# A nanobody against a UBC core domain

Our target was a UBC core domain-containing protein from Protostomia: MSGIALGRLAEERKAWRKDHPFGFVARPTKNPDGTLNLLNWECAIPGKKGTPWEGGLYKLRMLFKEDYPSSPPKCKYIITKLFA

The nanobody we started from was this: QVQLVESGGGSVQAGGSLRLSCAASGRTFFILGMAWFRQAPGKERENVAVIIWDSGRTYYAESVKGRFTISRDNAKNTVYLQMNSLKPEDTAVYYCAAMALRSISIAGLALDHYWGQGTQVTVSS

A model of the two together, with the target as the first chain:
């Protein structure tokens, strides 16, 4: 059980780096020692064209637990512009 | 996935109050924010108020500041719009909207947007 989340998130990072939608950002944060923290991600998602959210950039932090994917991540909104 | 049902619309005289409710059901864990929009006949749909689900932070259109209040009940997955000091120009169909994550994964990171059916608010002079 230990390390299942890290292995899963390492695979998801690999897939994300290979291909992702234009304008989307998802990157792991760093630990104080400079290594990657695969359990804590900074994400930015542009508002969908043709919706009232268009023109916004929706920044969030995703905090994964070591039992991921059994538990969902906690999502925290960092900064957003909700009016374009 | 996420269904939104508005209620509480109706007719009132100018200066009156109404409280709208919007109940979310389905995959509501993924909701990041909810909002109220309105559309008067012949006009474009406009954002009225927004609430960020995690923080409770709110934003309002200038035309409703001081009169309208958006709030939430996390336990019921419900957002409210308290409308005070109503004016004839507030007459519109009011829509609940939600912005939600499509997935809990990084590989499937995306946002989905949901709309309710709308509820009519009519303010007579």
């Amino acid at each position: 059980m230990s390390g299942i989340a890290l292995g899963r998130l390492a695979e998801e990072r690999k897939a994300w780096r290979k291909d992702h939608p234009f304008g989307f950002v998802a990157r792991p944060t760093k630990n104080p020692d400079g290594t990657l923290n695969l359990l804590n991600w900074e994400c930015a998602i542009p508002g969908k064209k043709g919706t009232p959210w268009e023109g916004g950039l929706y920044k969030l932090r995703m905090l994964f637990k070591e039992d991921y994917p059994s538990s969902p991540p906690k999502c925290k909104y960092i900064i957003t512009k909700l009016f374009a | 996935q996420v269904q939104l049902v508005e209620s509480g619309g109706g007719s009132v005289q100018a200066g009156g109050s109404l409280r709208l409710s919007c109940a979310a059901s389905g995959r509501t864990f993924f909701i990041l924010g909810m909002a109220w929009f309105r559309q008067a006949p012949g006009k474009e749909r406009e954002n009225v108020a927004v609430i960020i689900w995690d923080s409770g932070r709110t934003y309002y259109a200038e035309s409703v500041k001081g009169r309208f209040t958006i709030s939430r009940d996390n336990a019921k997955n419900t957002v409210y719009l308290q409308m005070n000091s109503l004016k004839p120009e507030d007459t519109a169909v009011y829509y609940c909207a939600a912005m939600a994550l499509r997935s809990i994964s990084i590989a499937g990171l995306a946002l989905d947007h949901y709309w309710g059916q709308g509820t009519q608010v009519t303010v007579s002079s």

Residues are numbered sequentially along each chain, rather than by an antibody scheme. All the structures and binding effects here came from a predictive model, and none from an experiment.

Let's get our bearings. In the starting model, the nanobody's CDR3 loop reached the target's helical residues Glu12 and Trp16 and lay across strand residues such as Trp41, Cys43, Ile45 and Tyr58. The target's loop at Pro52 and Trp53 met framework and CDR side chains, while CDR1 and CDR2 approached its Pro72, Tyr77 and Leu82. Each round mutated the working design, meaning the best one so far, and was judged against it.

## CDR3 and its neighbours

Round 1 combined Ile104Gly, Ala110Arg and Leu111Val in CDR3, for a large predicted gain. Ile104 had rested on the target's Tyr68, Pro72 and Pro73, whereas glycine only skimmed that area. Arg110 reached target Pro21, where alanine had merely grazed Phe24, and Val111 kept target Ile45 while giving up Tyr58. The binder's His113 also picked up target Lys48 and Thr51. Perhaps the loop settled better with less bulk, although no single mutation could take the credit. All three entered the working design.

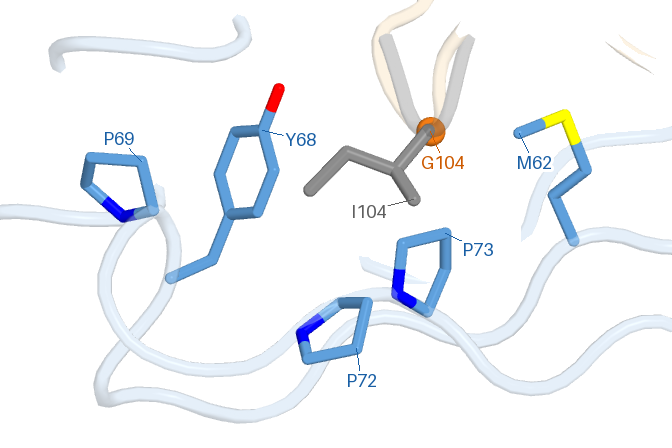
Ile104Gly near target Tyr68, Pro72 and Pro73, with the old side chain gray, the new one orange and target residues blue. Throughout, dashed lines are the polar contacts of just the one model drawn; only those that persist from model to model count as bonds in the text.

In round 2, Met99Lys in CDR3 ranked lower. Methionine had lain against the target's Trp53 and Tyr58, and lysine held only Trp53. A charged tip was probably a poor match for this aromatic patch.

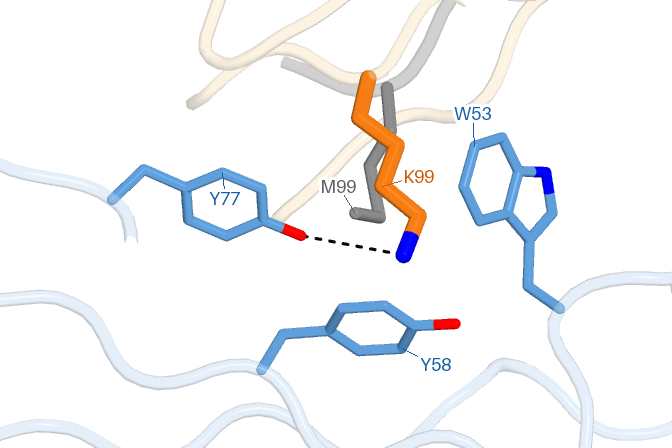
Met99Lys with target Trp53, Tyr58 and Tyr77.

Round 3 tried His113Ser, toward the end of CDR3, and gave a predicted loss. Histidine had leaned on the target's Lys48 and Thr51. Serine kept Thr51 and made a hydrogen bond to target Trp53, but no longer reached Lys48. The new bond apparently did not make up for the missing ring.

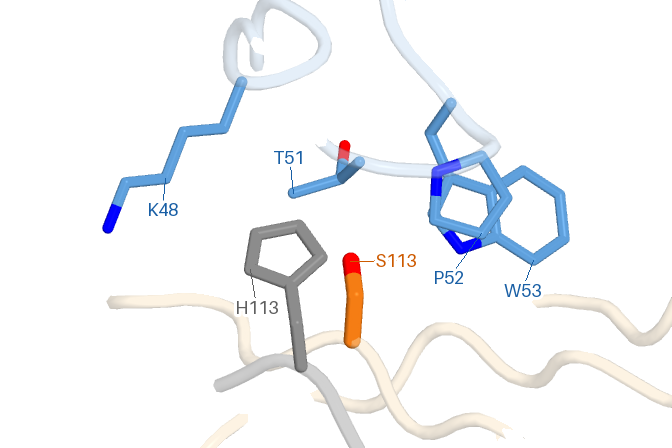
His113Ser beside target Lys48, Thr51, Pro52 and Trp53.

Round 4 joined Ile52Val and Ser55Gly in CDR2 to Met99Lys, and was predicted to bind worse. Valine settled against the target's Tyr77, Thr80 and Leu82, where isoleucine had made only glancing contacts. Position 55 had no lasting contact either way, and Lys99 again lost target Tyr58. Since lysine had lowered the ranking alone, this told us little about the CDR2 pair.

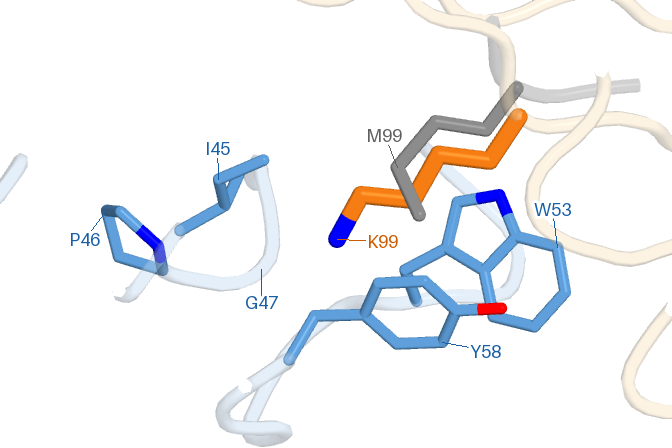
Met99Lys among target Ile45, Trp53 and Tyr58.

With Gly33Tyr in CDR1 and Gly104Ser and Arg110Phe in CDR3, round 5 ranked far lower. Yet each new side chain added contact with the target: Tyr33 packed against Trp53 and hydrogen-bonded to it, Ser104 met Pro72 and Pro73, and Phe110 covered Phe24 as well as Pro21. Elsewhere, binder Ala35 lost target Trp53 and binder Ala107 stopped packing on target Glu12. The additions may have disturbed the surrounding fit, but we could not single one out.

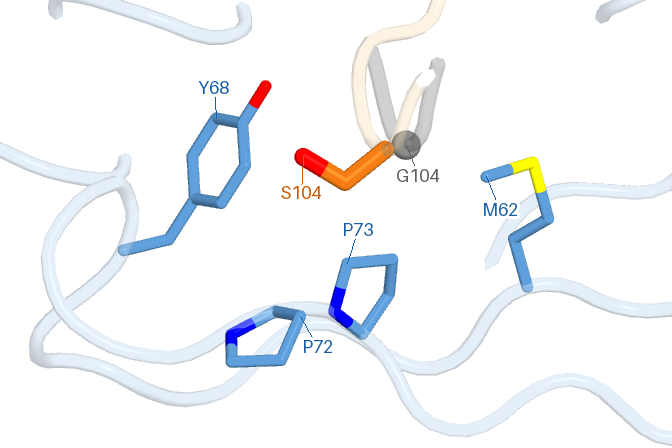
Gly104Ser near target Met62, Tyr68, Pro72 and Pro73.

Met99Leu, in round 6, brought a predicted loss. Leucine was hydrophobic and touched both target Trp53 and Tyr58, just as methionine had, so charge could not be the whole story at this position. Methionine's flexible, unbranched chain may simply have fitted those rings better than either replacement.

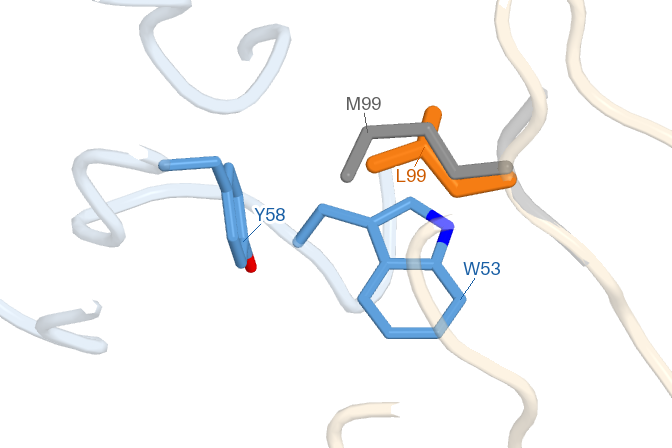
Met99Leu against target Trp53 and Tyr58.

## Across the target's strands and helix

Round 7 made Phe30Tyr in CDR1 with Leu101Glu and Val111Leu in CDR3, and the predicted loss was large. Tyr30 kept the target's Cys75 but lost Pro72. Leu101 had lightly brushed target Ile45, Leu60 and Cys75, and glutamate brushed only Cys75. Leu111 still met target Ile45, while binder Arg110 and His113 lost target Pro21 and Lys48 respectively. A carboxylate beside such a greasy surface was a plausible culprit, though it was never tested alone.

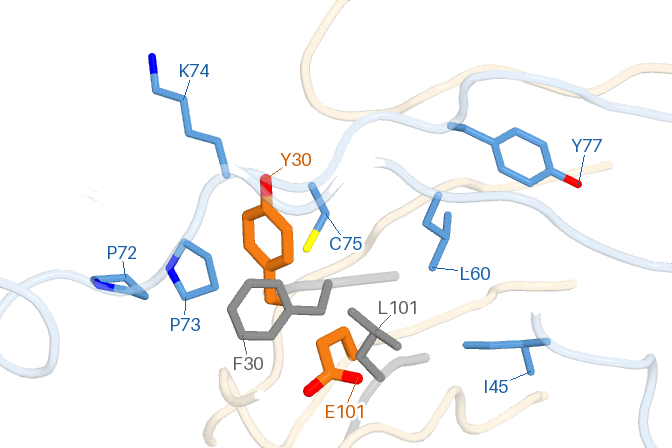
Phe30Tyr and Leu101Glu near target Ile45, Leu60, Pro72 and Cys75.

Round 8, with Val50Gln in CDR2 and Ile106Val and Leu109Trp in CDR3, was predicted to bind much worse. Ile106 had nestled among the target's Trp16, Trp41, Met62 and Phe64, with its backbone hydrogen-bonded to Glu12. Valine lost all of this except a faint touch on Glu12. Trp109 kept target Cys43 but lost Trp16, and Gln50 kept target Leu82 but lost Trp53. Together, the mutations seemed to unseat CDR3 from its hydrophobic pocket.

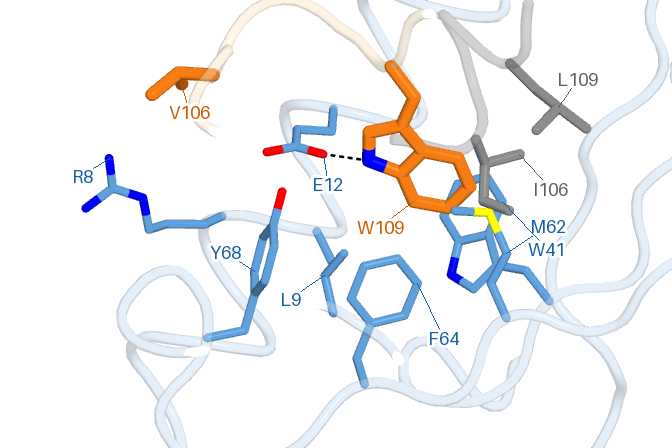
Ile106Val and Leu109Trp near target Glu12, Trp41, Met62 and Phe64, with the old binder laid onto the new pose.

Round 9 brought Ser55Ile in CDR2 together with Ala97Pro and Gly104Ile in CDR3, and the ranking stayed about level. Ile55 just reached the target's Tyr77 and Thr80, Pro97 added target Trp53 to alanine's contact with Pro52, and Ile104 returned to target Pro72 and Pro73. Meanwhile, framework Trp115 lost target Thr51 and Pro52. Glycine at 104 therefore did not look essential, at least in this company. The working design stayed as it was.

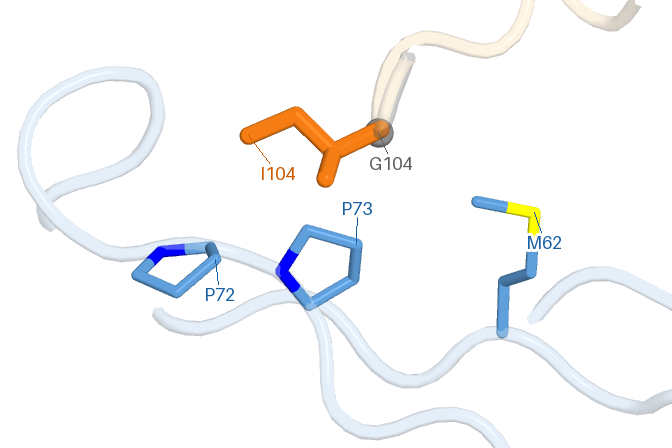
Gly104Ile beside target Met62, Pro72 and Pro73.

## Around the target's Trp53 loop

In round 10, Ala35Gln at the end of CDR1 ranked lower. Glutamine kept alanine's contacts with the target's Pro52 and Trp53 and even added a hydrogen bond to Trp53. The contacts alone did not explain the drop, but a longer polar side chain may have been costly to bury here.

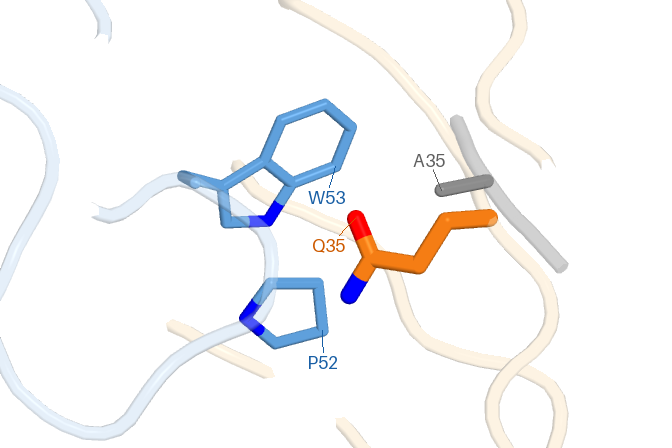
Ala35Gln against target Pro52 and Trp53.

Round 11 combined Leu32Met and Gly33Leu in CDR1 with Arg110Val, and predicted binding was essentially unchanged. Position 32 moved from the target's Tyr77 to Ile45. Leu33 lay against target Trp53 and Tyr58, where glycine had hardly made contact, while Val110 let go of target Pro21. Gains and losses may have cancelled, and none of these mutations was kept.

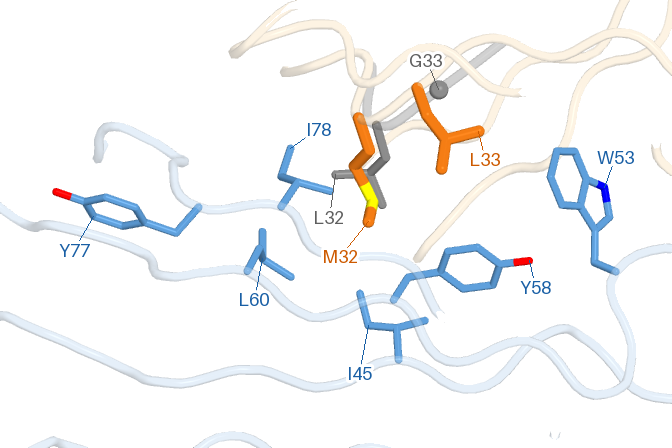
Leu32Met and Gly33Leu among target Ile45, Trp53, Tyr58 and Tyr77.

## The pocket and rim around the target's Trp16

Ile106Phe, in round 12, was predicted to bind worse. Phenylalanine retained isoleucine's contacts, added packing on the target's Glu12 and Ala26, and gained a backbone hydrogen bond to target Tyr68. So touching more did not mean fitting better. The ring may have crowded a pocket that isoleucine already filled well.

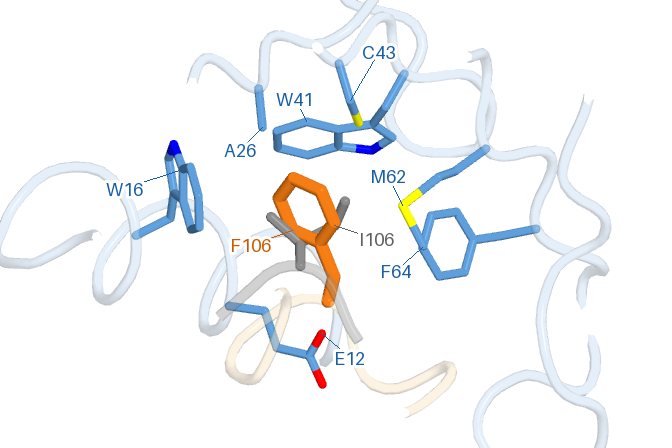
Ile106Phe among target Glu12, Trp16, Ala26, Trp41, Met62 and Phe64.

Round 13 made the small change Leu109Ile, and it ranked lower. Both side chains sat on the target's Trp16 and Cys43, so the contacts offered no explanation. Branching closer to the backbone may have suited this part of CDR3 less well.

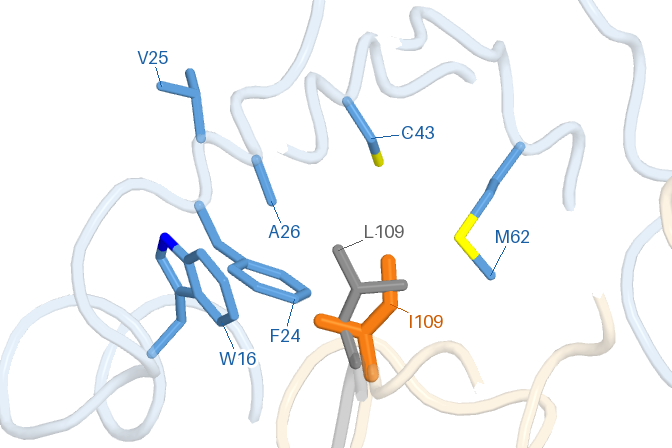
Leu109Ile near target Trp16, Phe24 and Cys43.

A predicted loss followed Arg110Leu in round 14, even though leucine still touched the target's Pro21. Arginine's long chain and water-friendly tip may have suited this rim better. Still, valine had been tolerated here alongside other mutations in round 11, so arginine looked like a preference rather than a requirement.

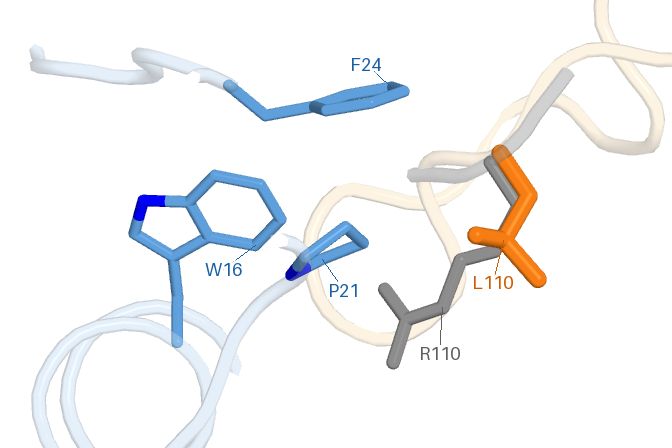
Arg110Leu beside target Trp16, Pro21 and Phe24.

## CDR1, CDR2 and the surface near the target's Tyr77

Round 15 put Leu32Lys in CDR1 with Asp54Asn and Tyr59Asn in CDR2, and ranked much lower. Lys32 still met the target's Tyr77 and Asn59 still met its Leu82, while Asn54 loosened aspartate's contact with Tyr77. Replacing leucine and an aromatic ring with polar groups may have covered these surfaces poorly, but the effects could not be separated.

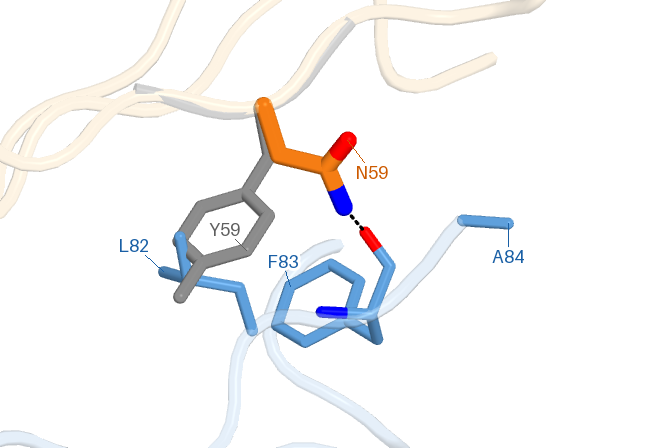
Tyr59Asn near target Leu82, Phe83 and Ala84, with the old binder laid onto the new pose.

Round 16 tested Ser55Gly alone, and it was predicted to bind better. Neither residue held a lasting contact with the target, so the effect was probably indirect. Glycine may have eased the CDR2 turn, a benefit that Lys99 could have masked in round 4. Binder Leu32 gained target Leu60. Binder Trp115 lost target Thr51, as it had in many lower-ranking designs, which made that contact a poor guide to the outcome. Gly55 joined the working design.

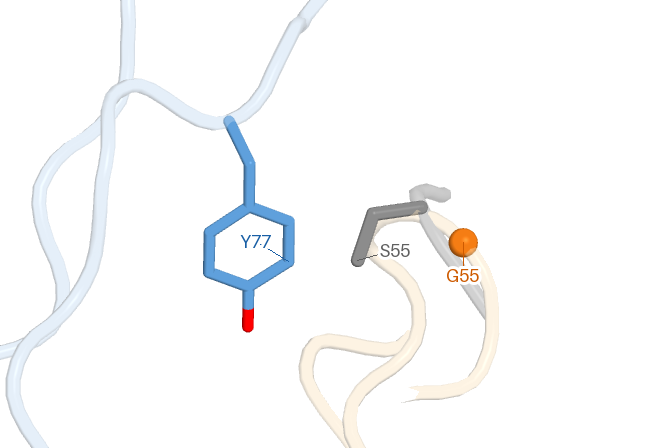
Ser55Gly near target Tyr77.

Round 17 combined Phe30Tyr, Met99Lys and Val111Ile, for a large predicted loss. Tyr30 kept the target's Cys75, and Ile111 kept its Phe24 and Ile45. Lys99 once more gave up target Tyr58, and binder Leu32 and Leu101 both came away from target Leu60. Lysine probably contributed, given round 2, but the share of the other mutations remained unknown.

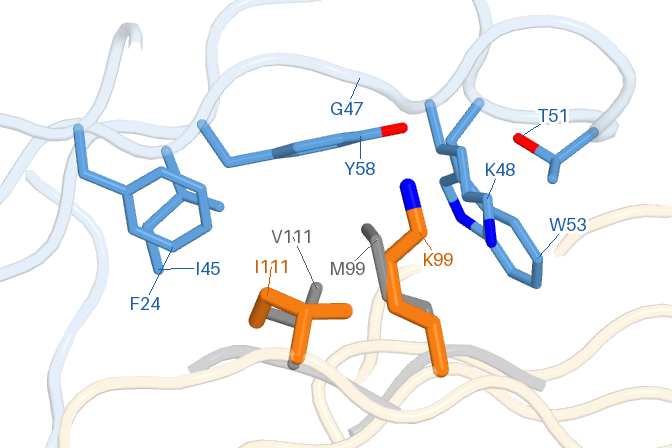
Met99Lys and Val111Ile near target Phe24, Ile45, Trp53 and Tyr58.

## What this target wants from a binder

The best design overall came from round 16 and carried Ser55Gly, Ile104Gly, Ala110Arg and Leu111Val. It ranked far higher than the start, and its interface was predicted with confidence.

Here is its sequence: QVQLVESGGGSVQAGGSLRLSCAASGRTFFILGMAWFRQAPGKERENVAVIIWDGGRTYYAESVKGRFTISRDNAKNTVYLQMNSLKPEDTAVYYCAAMALRSGSIAGLRVDHYWGQGTQVTVSS

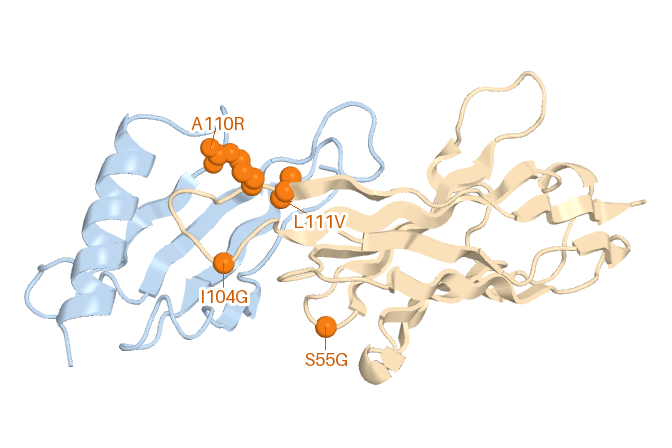
The whole final complex, with the target pale blue, the binder pale orange and the side chains that differ from the start as orange spheres.

So what did the predictions favor? At the centre, they favored closely fitted hydrophobic side chains in CDR3. Binder Ile106 sat among the target's Trp16, Trp41 and Phe64, with the backbone at 106 and 107 hydrogen-bonded to target Glu12. Binder Leu109 lay on target Trp16 and Cys43, and the flexible Met99 spanned target Trp53 and Tyr58.

Around that core, the predictions preferred a small alanine at binder position 35, histidine at 113 against target Lys48 and Thr51, arginine over leucine at 110, and glycine over serine at 55. Gly104 and Val111 were supported only as part of a group. The binder's Phe30, Leu32, Leu101 and Tyr59 covered target Cys75, Leu60, Tyr77 and Leu82, and combinations that made them more polar ranked far lower.

What the predictions discouraged was charge at binder position 99, an aromatic ring at 106, altered branching at 99 or 109, and giving up a well-fitted side chain for a hydrogen bond to the target's Trp53. On this surface, shape appeared to matter more than added contact.